The target is the Tetratrico peptide repeat group 5 domain-containing protein from Mycobacteriales.

Target sequence: MENLMTELGAAMTGDRSERKQKLEALWVRIESSAHASRCIAAHYIADVQGELDAEVEWDEVALAESAHVSDADLQAVHASLSVAGFMPSLHLNLAEGYRRQGRFAEASDRLQTSREFDFALDSALDPSYASGIREAQDRLATRIAAGDRTGQLSPSGGS

Starting minibinder sequence: QSLPEAIFDAMNVEQKRELVMLARFMAGLPLGSDDEEENFAFIAPNDPVMVVMFRQYADVIEERARRGHHHGDPEDDELEEELLRLVRARRRRQ

This is the structural model for those sequences.
């Protein structure tokens, strides 16, 4: 997928009501062996589902695809990308979904793994990303400890 | 013409507004409504994929400014000027 980033950008900057359809159409065009592209696409597709179980399922797809991705695969997309650099957010999103499903032990496990990859945040292109991830991890820890299942739906489903 | 340039040239006003909102989100600026804040709530600001994606459009915007961007619809021109300001401010920050 030579132009994955450009096509992803077109979907993300388009009409929100069409974003899910555009992202899913992009998914269909990605070859099944293109694990880096599938990981990236699934990560964003999860956020437009509007149903929690579907969101979690897509976050699970993204994490599963990441197991087959090398740094070389990502660096063919852009030299600054790395697999370790994706791990904080991939695990964090899954932890957040599991919390809202009431799966607090699984949420805690995913959060712990997310934090184990925090070392990869030090090389982020923009320092605000690292602070954003760390703030989200801290908020999630508080909610897991409280047994709190409340939360926002994905942006496409939030109305 | 590159694919990012072709996509940017084809954007309507609403699509350019969303790109401005993305640039504001990446800058940590208020988005002006709960709907827009909710639209980006699922993404940490400046995640690596968003940074890479946005740089493609940022390069297009700065190149258009160097060549003297084309004057069309005033609303379109205002959005491109805002986008250019946000791109330049971001690059000065780094």
């Amino acid at each position: 997928m030579e132009n994955l980033m450009t096509e992803l950008g077109a979907a993300m900057t388009g009409d929100r009501s069409e974003r899910k359809q555009k992202l899913e159409a992009l998914w269909v065009r990605i070859e099944s062996s293109a694990h880096a592209s599938r990981c990236i696409a699934a990560h964003y597709i999860a956020d437009v589902q509007g149903e929690l179980d579907a969101e979690v399922e897509w976050d699970e797809v993204a994490l599963a695809e990441s197991a087959h991705v090398s740094d070389a695969d990502l660096q063919a997309v852009h030299a600054s990308l790395s697999v370790a650099g994706f791990m904080p957010s991939l695990h964090l999103n899954l932890a957040e979904g599991y919390r809202r499903q009431g799966r607090f032990a699984e949420a805690s496990d995913r959060l712990q793994t997310s934090r184990e990859f925090d070392f990869a945040l030090d090389s982020a292109l923009d320092p605000s990303y690292a602070s954003g991830i760390r703030e989200a991890q801290d908020r999630l820890a508080t909610r897991i400890a409280a047994g709190d299942r409340t939360g926002q739906l994905s942006p496409s489903g939030g109305s | 013409q590159s694919l990012p340039e072709a996509i940017f040239d084809a954007m309507n006003v609403e699509q350019k507004r969303e790109l401005v909102m993305l640039a504001r989100f990446m800058a940590g600026l208020p988005l002006g409504s709960d709907d827009e804040e909710e639209n980006f709530a699922f993404i940490a600001p400046n995640d690596p994929v968003m940074v890479v994606m946005f740089r493609q459009y940022a390069d297009v915007i700065e190149e258009r400014a160097r060549r003297g961007h084309h004057h069309g619809d005033p609303e379109d021109d205002e959005l491109e000027e805002e986008l250019l300001r946000l791109v330049r401010a971001r690059r000065r920050r780094q």

All structures and outcomes described here are computed predictions, unverified by measurement.

## p.Gln15Asp

Binder Gln15, in helix 2, grazes target Thr13 and Gly14. With the starting design as the parent sequence, p.Gln15Asp lowers predicted affinity and is set aside. The variant cannot be placed reliably on the target, so contacts offer no explanation.

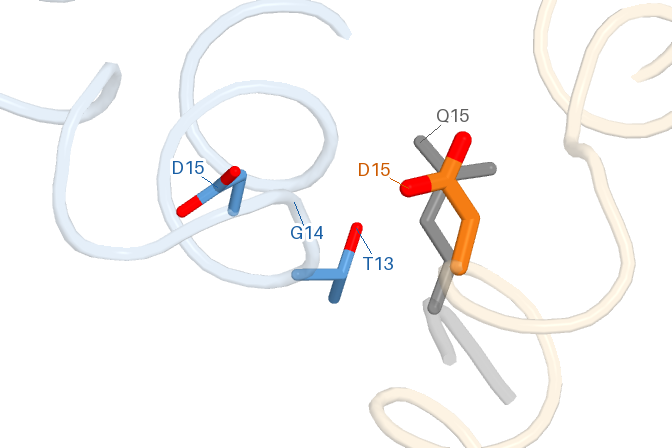
The p.Gln15Asp site, with the old side chain in gray, the new one in orange, and target Thr13, Gly14 and Asp15 in blue. Here and below, any dashes link polar atoms that lie close in one sampled model; the text counts only contacts that most of the models share.

## p.Gln56Trp

Binder Gln56, in helix 4, hydrogen-bonds to target Thr6. Given p.Gln56Trp, binding is expected to diminish, and glutamine stays. No dependable complex emerges, but a bulky indole may be a poor substitute for the flexible polar amide.

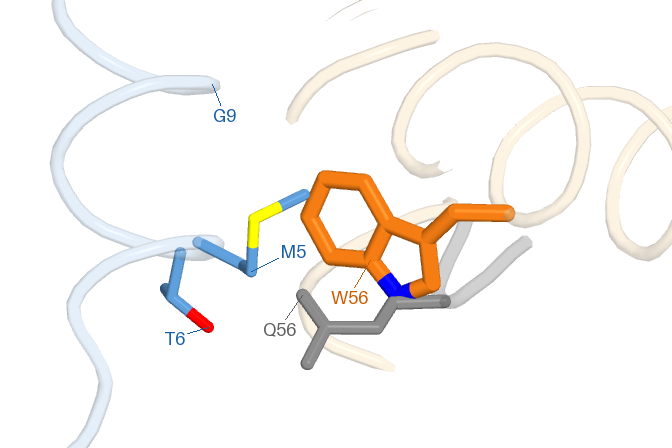
The p.Gln56Trp site with target Met5, Thr6 and Gly9.

## p.Asp47Ile

Binder Asp47, in the loop before helix 4, hydrogen-bonds to target Tyr44 and rests against Tyr129. The mutation p.Asp47Ile is predicted to make the binder far inferior to the parent sequence. Its placement is uncertain, though isoleucine's inability to accept the hydrogen bond is a plausible cause.

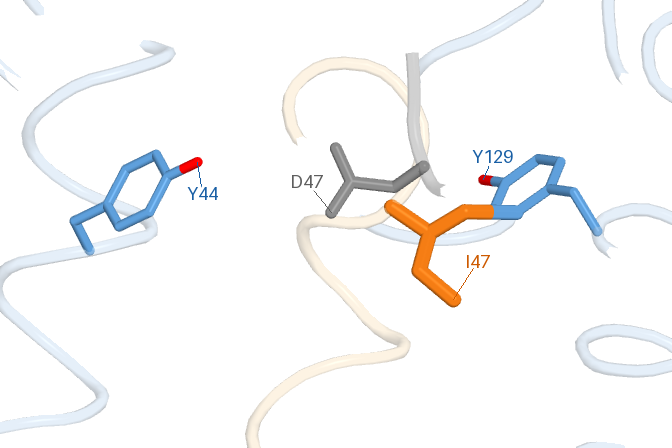
The p.Asp47Ile site with target Tyr44 and Tyr129.

## p.Leu3Ala

Binder Leu3, in helix 1, lies against target Asn3 and Thr6. For the p.Leu3Ala variant, computed binding strength grows, and it becomes the parent sequence. Alanine only brushes those residues, while binder Asn39 gains hydrogen bonds with target Arg16 and Arg19. The smaller side chain may let the binder settle more favorably elsewhere.

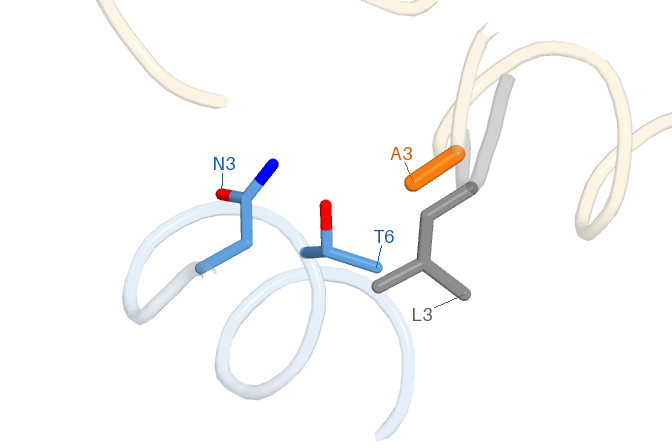
The p.Leu3Ala site with target Asn3 and Thr6.

## p.Gln15Asp on the Ala3 parent

Binder Gln15 now just skims target Thr13. On this parent, p.Gln15Asp brings a predicted loss in affinity and is dropped. The aspartate hydrogen-bonds to the backbone of target Asp15, and binder Phe42 loses contact with target Arg16 and Asp47. That rearrangement may cost more than the new bond supplies.

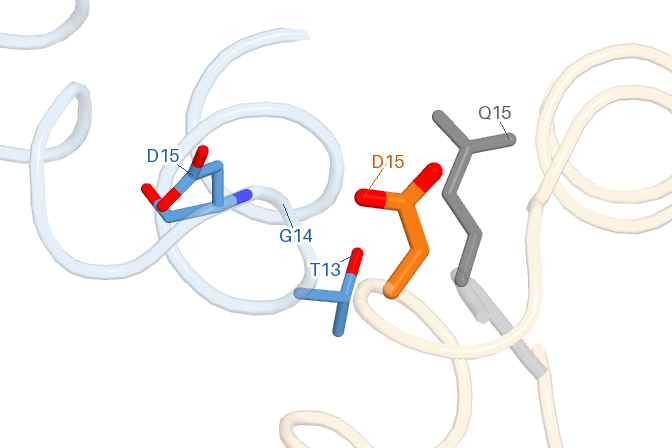
The p.Gln15Asp site with target Thr13, Gly14 and Asp15.

## p.Pro4Lys

Binder Pro4, in helix 1, has no lasting target contact in this parent. Relative to the parent sequence, p.Pro4Lys is modelled as a far poorer binder. Lysine finds no partner either, and binder Asn39 and Phe42 lose contacts with target Asp15 and Arg16, respectively. The effect is presumably indirect, perhaps through the shape of the helix's first turn.

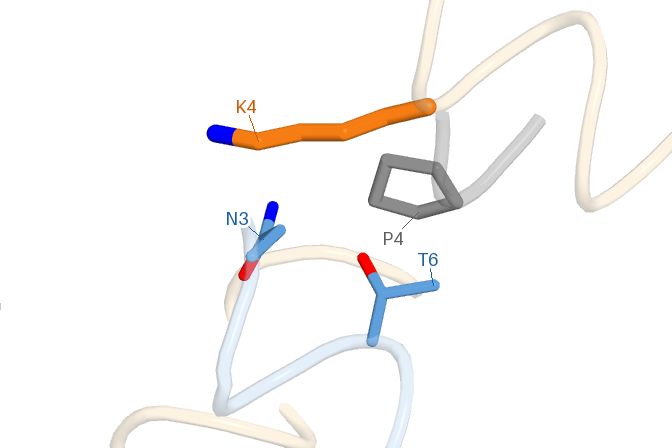
The p.Pro4Lys site with target Asn3 and Thr6.

## p.Leu19Phe and p.Met50Phe

Binder Leu19, in helix 2, touches target Thr13, while Met50, in helix 4, meets target Tyr44 through packing and a backbone hydrogen bond. With the parent as the baseline, p.Leu19Phe and p.Met50Phe together greatly lower predicted affinity. No reliable arrangement is found. Rigid rings may crowd these sites, but neither mutation can be blamed alone.

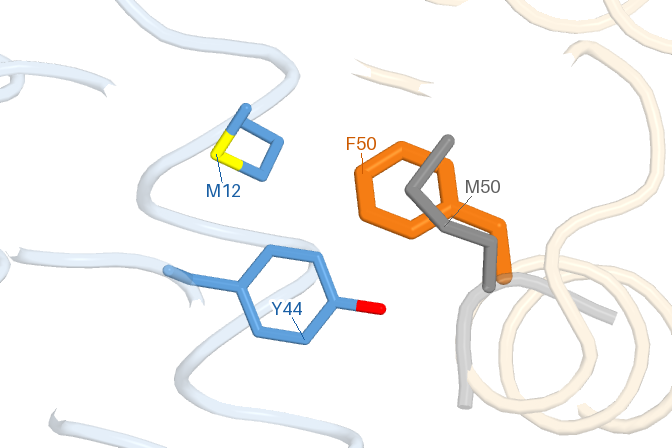
The p.Met50Phe site with target Met12 and Tyr44.

## p.Pro45Arg

Binder Pro45, at the end of helix 3, makes only glancing contact with target Tyr129. Given p.Pro45Arg, binding is expected to improve greatly, and the mutation is carried forward.

The binder shifts on the target. Arg45 forms salt bridges with target Asp47, Glu55 and Asp59, hydrogen-bonds to His43, and lies against Asn93 and Ser154. A long cationic side chain likely complements this acidic patch well enough to outweigh repulsion from nearby target Arg100.

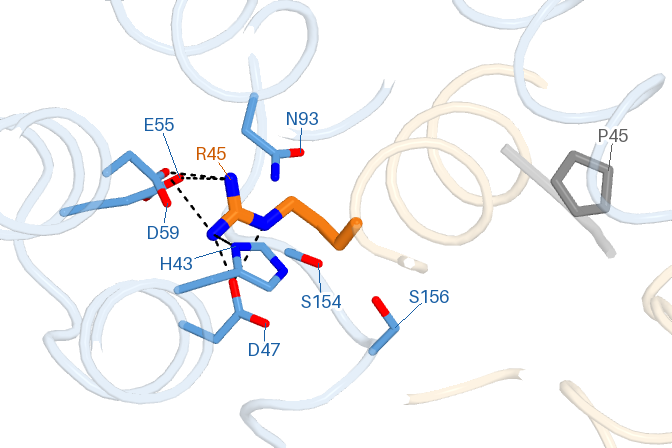
The p.Pro45Arg site, with the old binder laid onto the new pose, among target His43, Asp47, Glu55, Asp59, Asn93 and Ser154.

## p.Met26Asn and p.Gln94Ser

Binder Met26, in helix 2, leans on target Asp126 and makes a backbone hydrogen bond to Ser128; the binder's terminal Gln94 grazes Asp126. Together, p.Met26Asn and p.Gln94Ser are predicted to make the binder far inferior to its parent. Asn26 keeps only faint contact, and Ser94 has no steady partner. Lost methionine packing is a plausible cause, though the mutations are not separated.

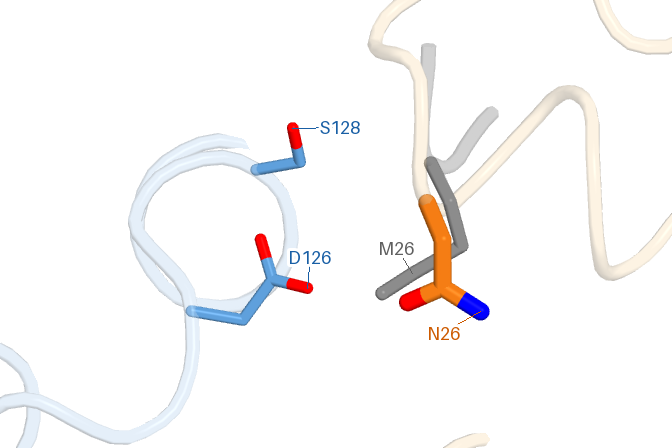
The p.Met26Asn site with target Asp126 and Ser128.

## p.Glu37Asp and p.Asp47Ala

Binder Glu37, in helix 3, forms a salt bridge with target Arg143, while binder Asp47 touches target His43 and hydrogen-bonds to Tyr44. For the variant combining p.Glu37Asp and p.Asp47Ala, computed binding strength shrinks sharply. Asp37 keeps the salt bridge, but Ala47 loses Tyr44. This loss may explain the result, consistent with p.Asp47Ile, although shortening residue 37 could contribute.

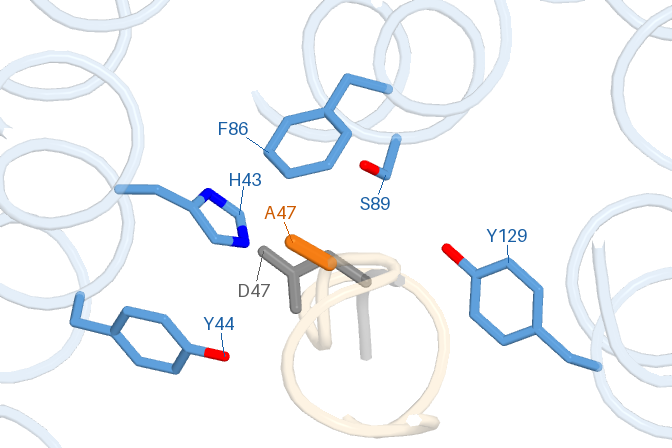
The p.Asp47Ala site with target His43, Tyr44, Phe86, Ser89 and Tyr129.

## p.Glu37Ala and p.Arg55Glu

Binder Glu37 pairs with target Arg143, and binder Arg55, in helix 4, lies along target Leu125 and hydrogen-bonds to its backbone. Combining p.Glu37Ala and p.Arg55Glu brings a large predicted loss in affinity. Neither new residue holds a target contact. Alanine lacks the charge and glutamate the donor group, so either loss, or both, may be responsible.

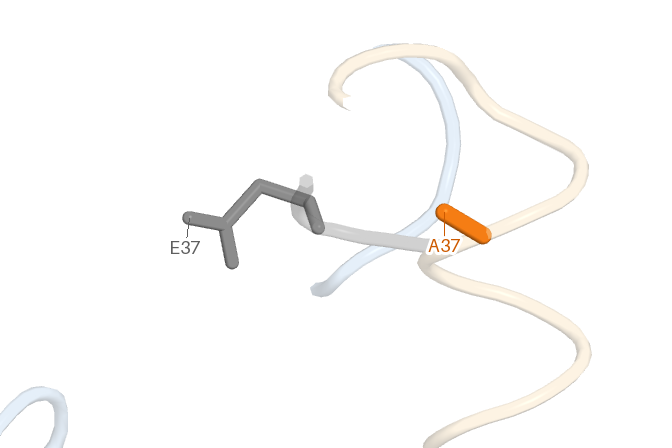
The p.Glu37Ala site, with the old binder laid onto the new pose and no target residue near enough to draw.

## p.Phe25Leu

Binder Phe25, in helix 2, sits against target Tyr129 and Gly132. Relative to the parent sequence, p.Phe25Leu is predicted to give a far poorer binder. Leucine only skims target Ser128 and Gly132. The broad ring probably covers the flat helix surface at this glycine in a way that a smaller, branched side chain cannot.

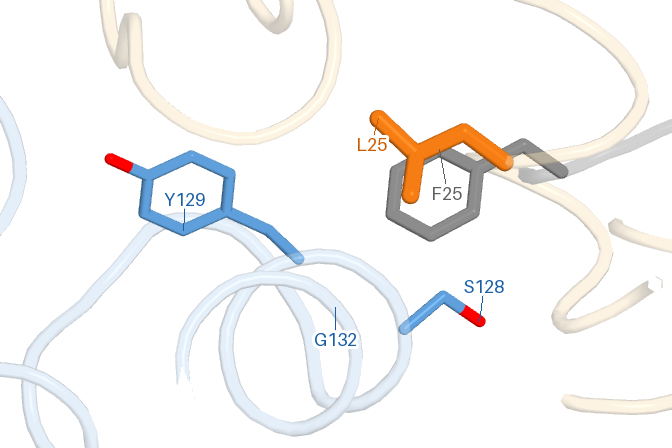
The p.Phe25Leu site with target Ser128, Tyr129 and Gly132.

## p.Gln15Asp and p.Arg90Trp

Binder Gln15 now touches target Thr13 and hydrogen-bonds to the backbones of Met12 and Gly14. Binder Arg90, in helix 5, forms a salt bridge with target Asp126. With the parent as the baseline, p.Gln15Asp and p.Arg90Trp together raise predicted affinity, and both are carried forward.

Binder Asp15 keeps the Gly14 bond and, like binder Glu18, gains a salt bridge with target Arg16. Trp90 hydrogen-bonds to target Asp126. The shift accompanying Arg45 may have put Arg16 within reach of an aspartate that was unfavorable in earlier parents, but the gain could equally come from tryptophan.

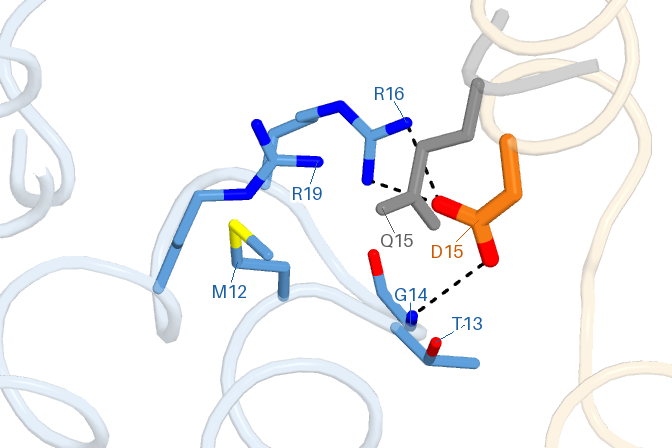
The p.Gln15Asp site with target Met12, Thr13, Gly14, Arg16 and Arg19.

## p.Asn12Ser and p.Pro48Leu

Binder Asn12, in a loop, brushes target Gly14 and Asp15, while Pro48, opening helix 4, nestles against target Phe86 and Tyr129. Given p.Asn12Ser and p.Pro48Leu, binding is expected to be essentially unaltered, and the parent stays. Ser12 remains peripheral; Leu48 keeps both aromatic partners and adds target Gly85. Either nonpolar residue seems able to serve here.

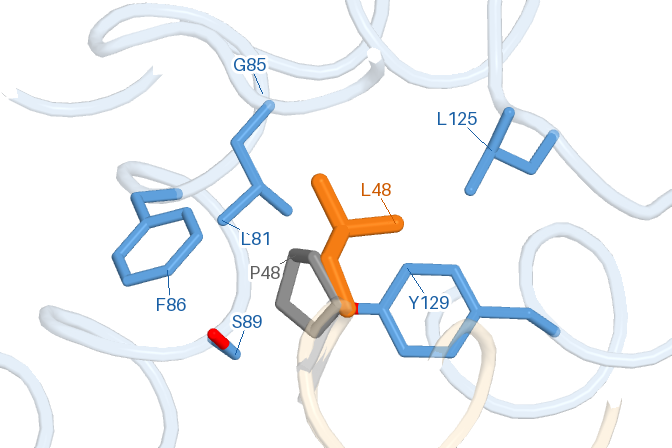
The p.Pro48Leu site with target Leu81, Gly85, Phe86, Ser89, Leu125 and Tyr129.

## p.Val49Gln

Binder Val49, in helix 4, fits among target Ile40, Tyr44, Leu81 and Phe86. The mutation p.Val49Gln is predicted to make the binder far inferior to its parent. Glutamine occupies much the same pocket, trading target Leu81 for Met5, and binder Met50 loses its backbone hydrogen bond to Tyr44. Burying an amide without a polar partner is the likely penalty.

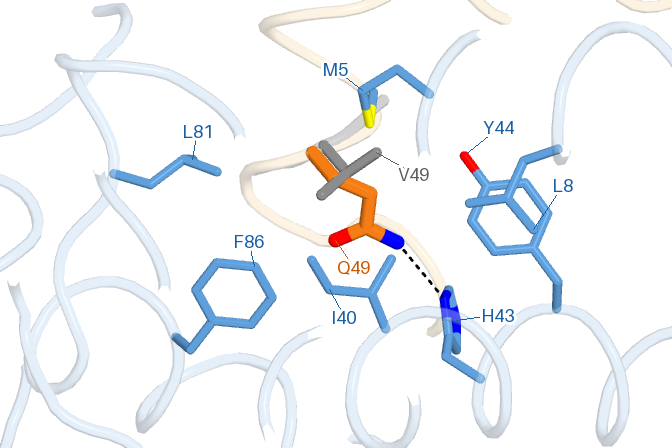
The p.Val49Gln site with target Met5, Ile40, Tyr44, Leu81 and Phe86.

## p.Gln94His

Binder Gln94, at the C-terminus, now hydrogen-bonds to target Asp126. For the p.Gln94His variant, computed binding strength persists at about the parent's level, and the mutation is not adopted. Histidine keeps the bond and also touches target Pro127, suggesting that the two polar side chains do much the same job.

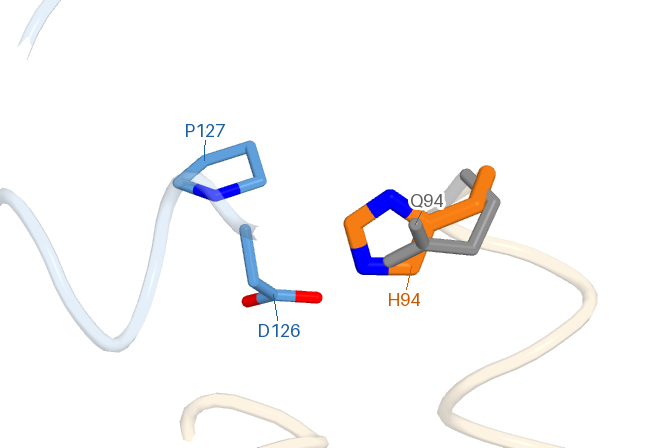
The p.Gln94His site with target Asp126 and Pro127.

## What the target wants

The best design carries p.Leu3Ala, p.Gln15Asp, p.Pro45Arg and p.Arg90Trp. It has a confidently modelled interface and is predicted to bind far better than the starting design.

Final sequence: QSAPEAIFDAMNVEDKRELVMLARFMAGLPLGSDDEEENFAFIARNDPVMVVMFRQYADVIEERARRGHHHGDPEDDELEEELLRLVRAWRRRQ

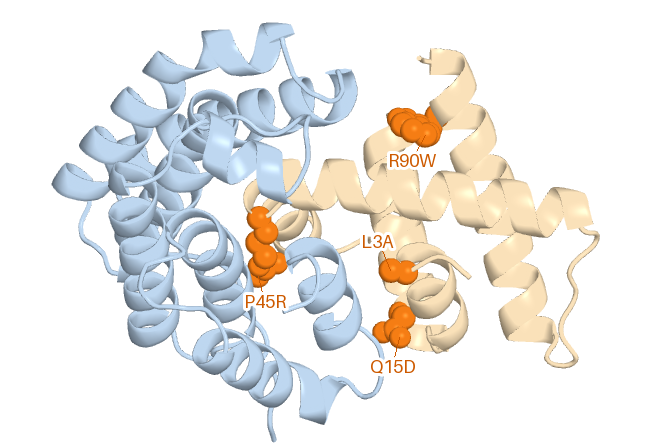
The whole final complex, with the target in pale blue, the binder in pale orange, and side chains that differ from the start as orange spheres.

The predictions favor an interface centered where binder helices 3 and 4 meet: arginine at 45 for the acidic patch around target Asp47, a hydrogen-bonding aspartate at 47 for target Tyr44, and a compact hydrophobic residue at 49 for the pocket lined by Ile40, Tyr44, Leu81 and Phe86. They also favor an aromatic ring at binder position 25, over target Tyr129 and Gly132, and a small side chain at position 3.

Paired mutations give more tentative support to binder Met26 against target Asp126, an acid at 37 facing target Arg143, and Arg55 along target Leu125. Binder Asp15 is favored only in the design that also has Arg45 and Trp90, where it reaches target Arg16. Binder positions 48 and 94 appear to tolerate leucine and histidine, respectively.

In the binder, the predictions argue against a polar side chain at 49, a nonpolar one at 47, loss of the ring at 25, tryptophan at 56, and phenylalanines at both 19 and 50. They also disfavor lysine in place of Pro4, even though that position has no steady contact with the target.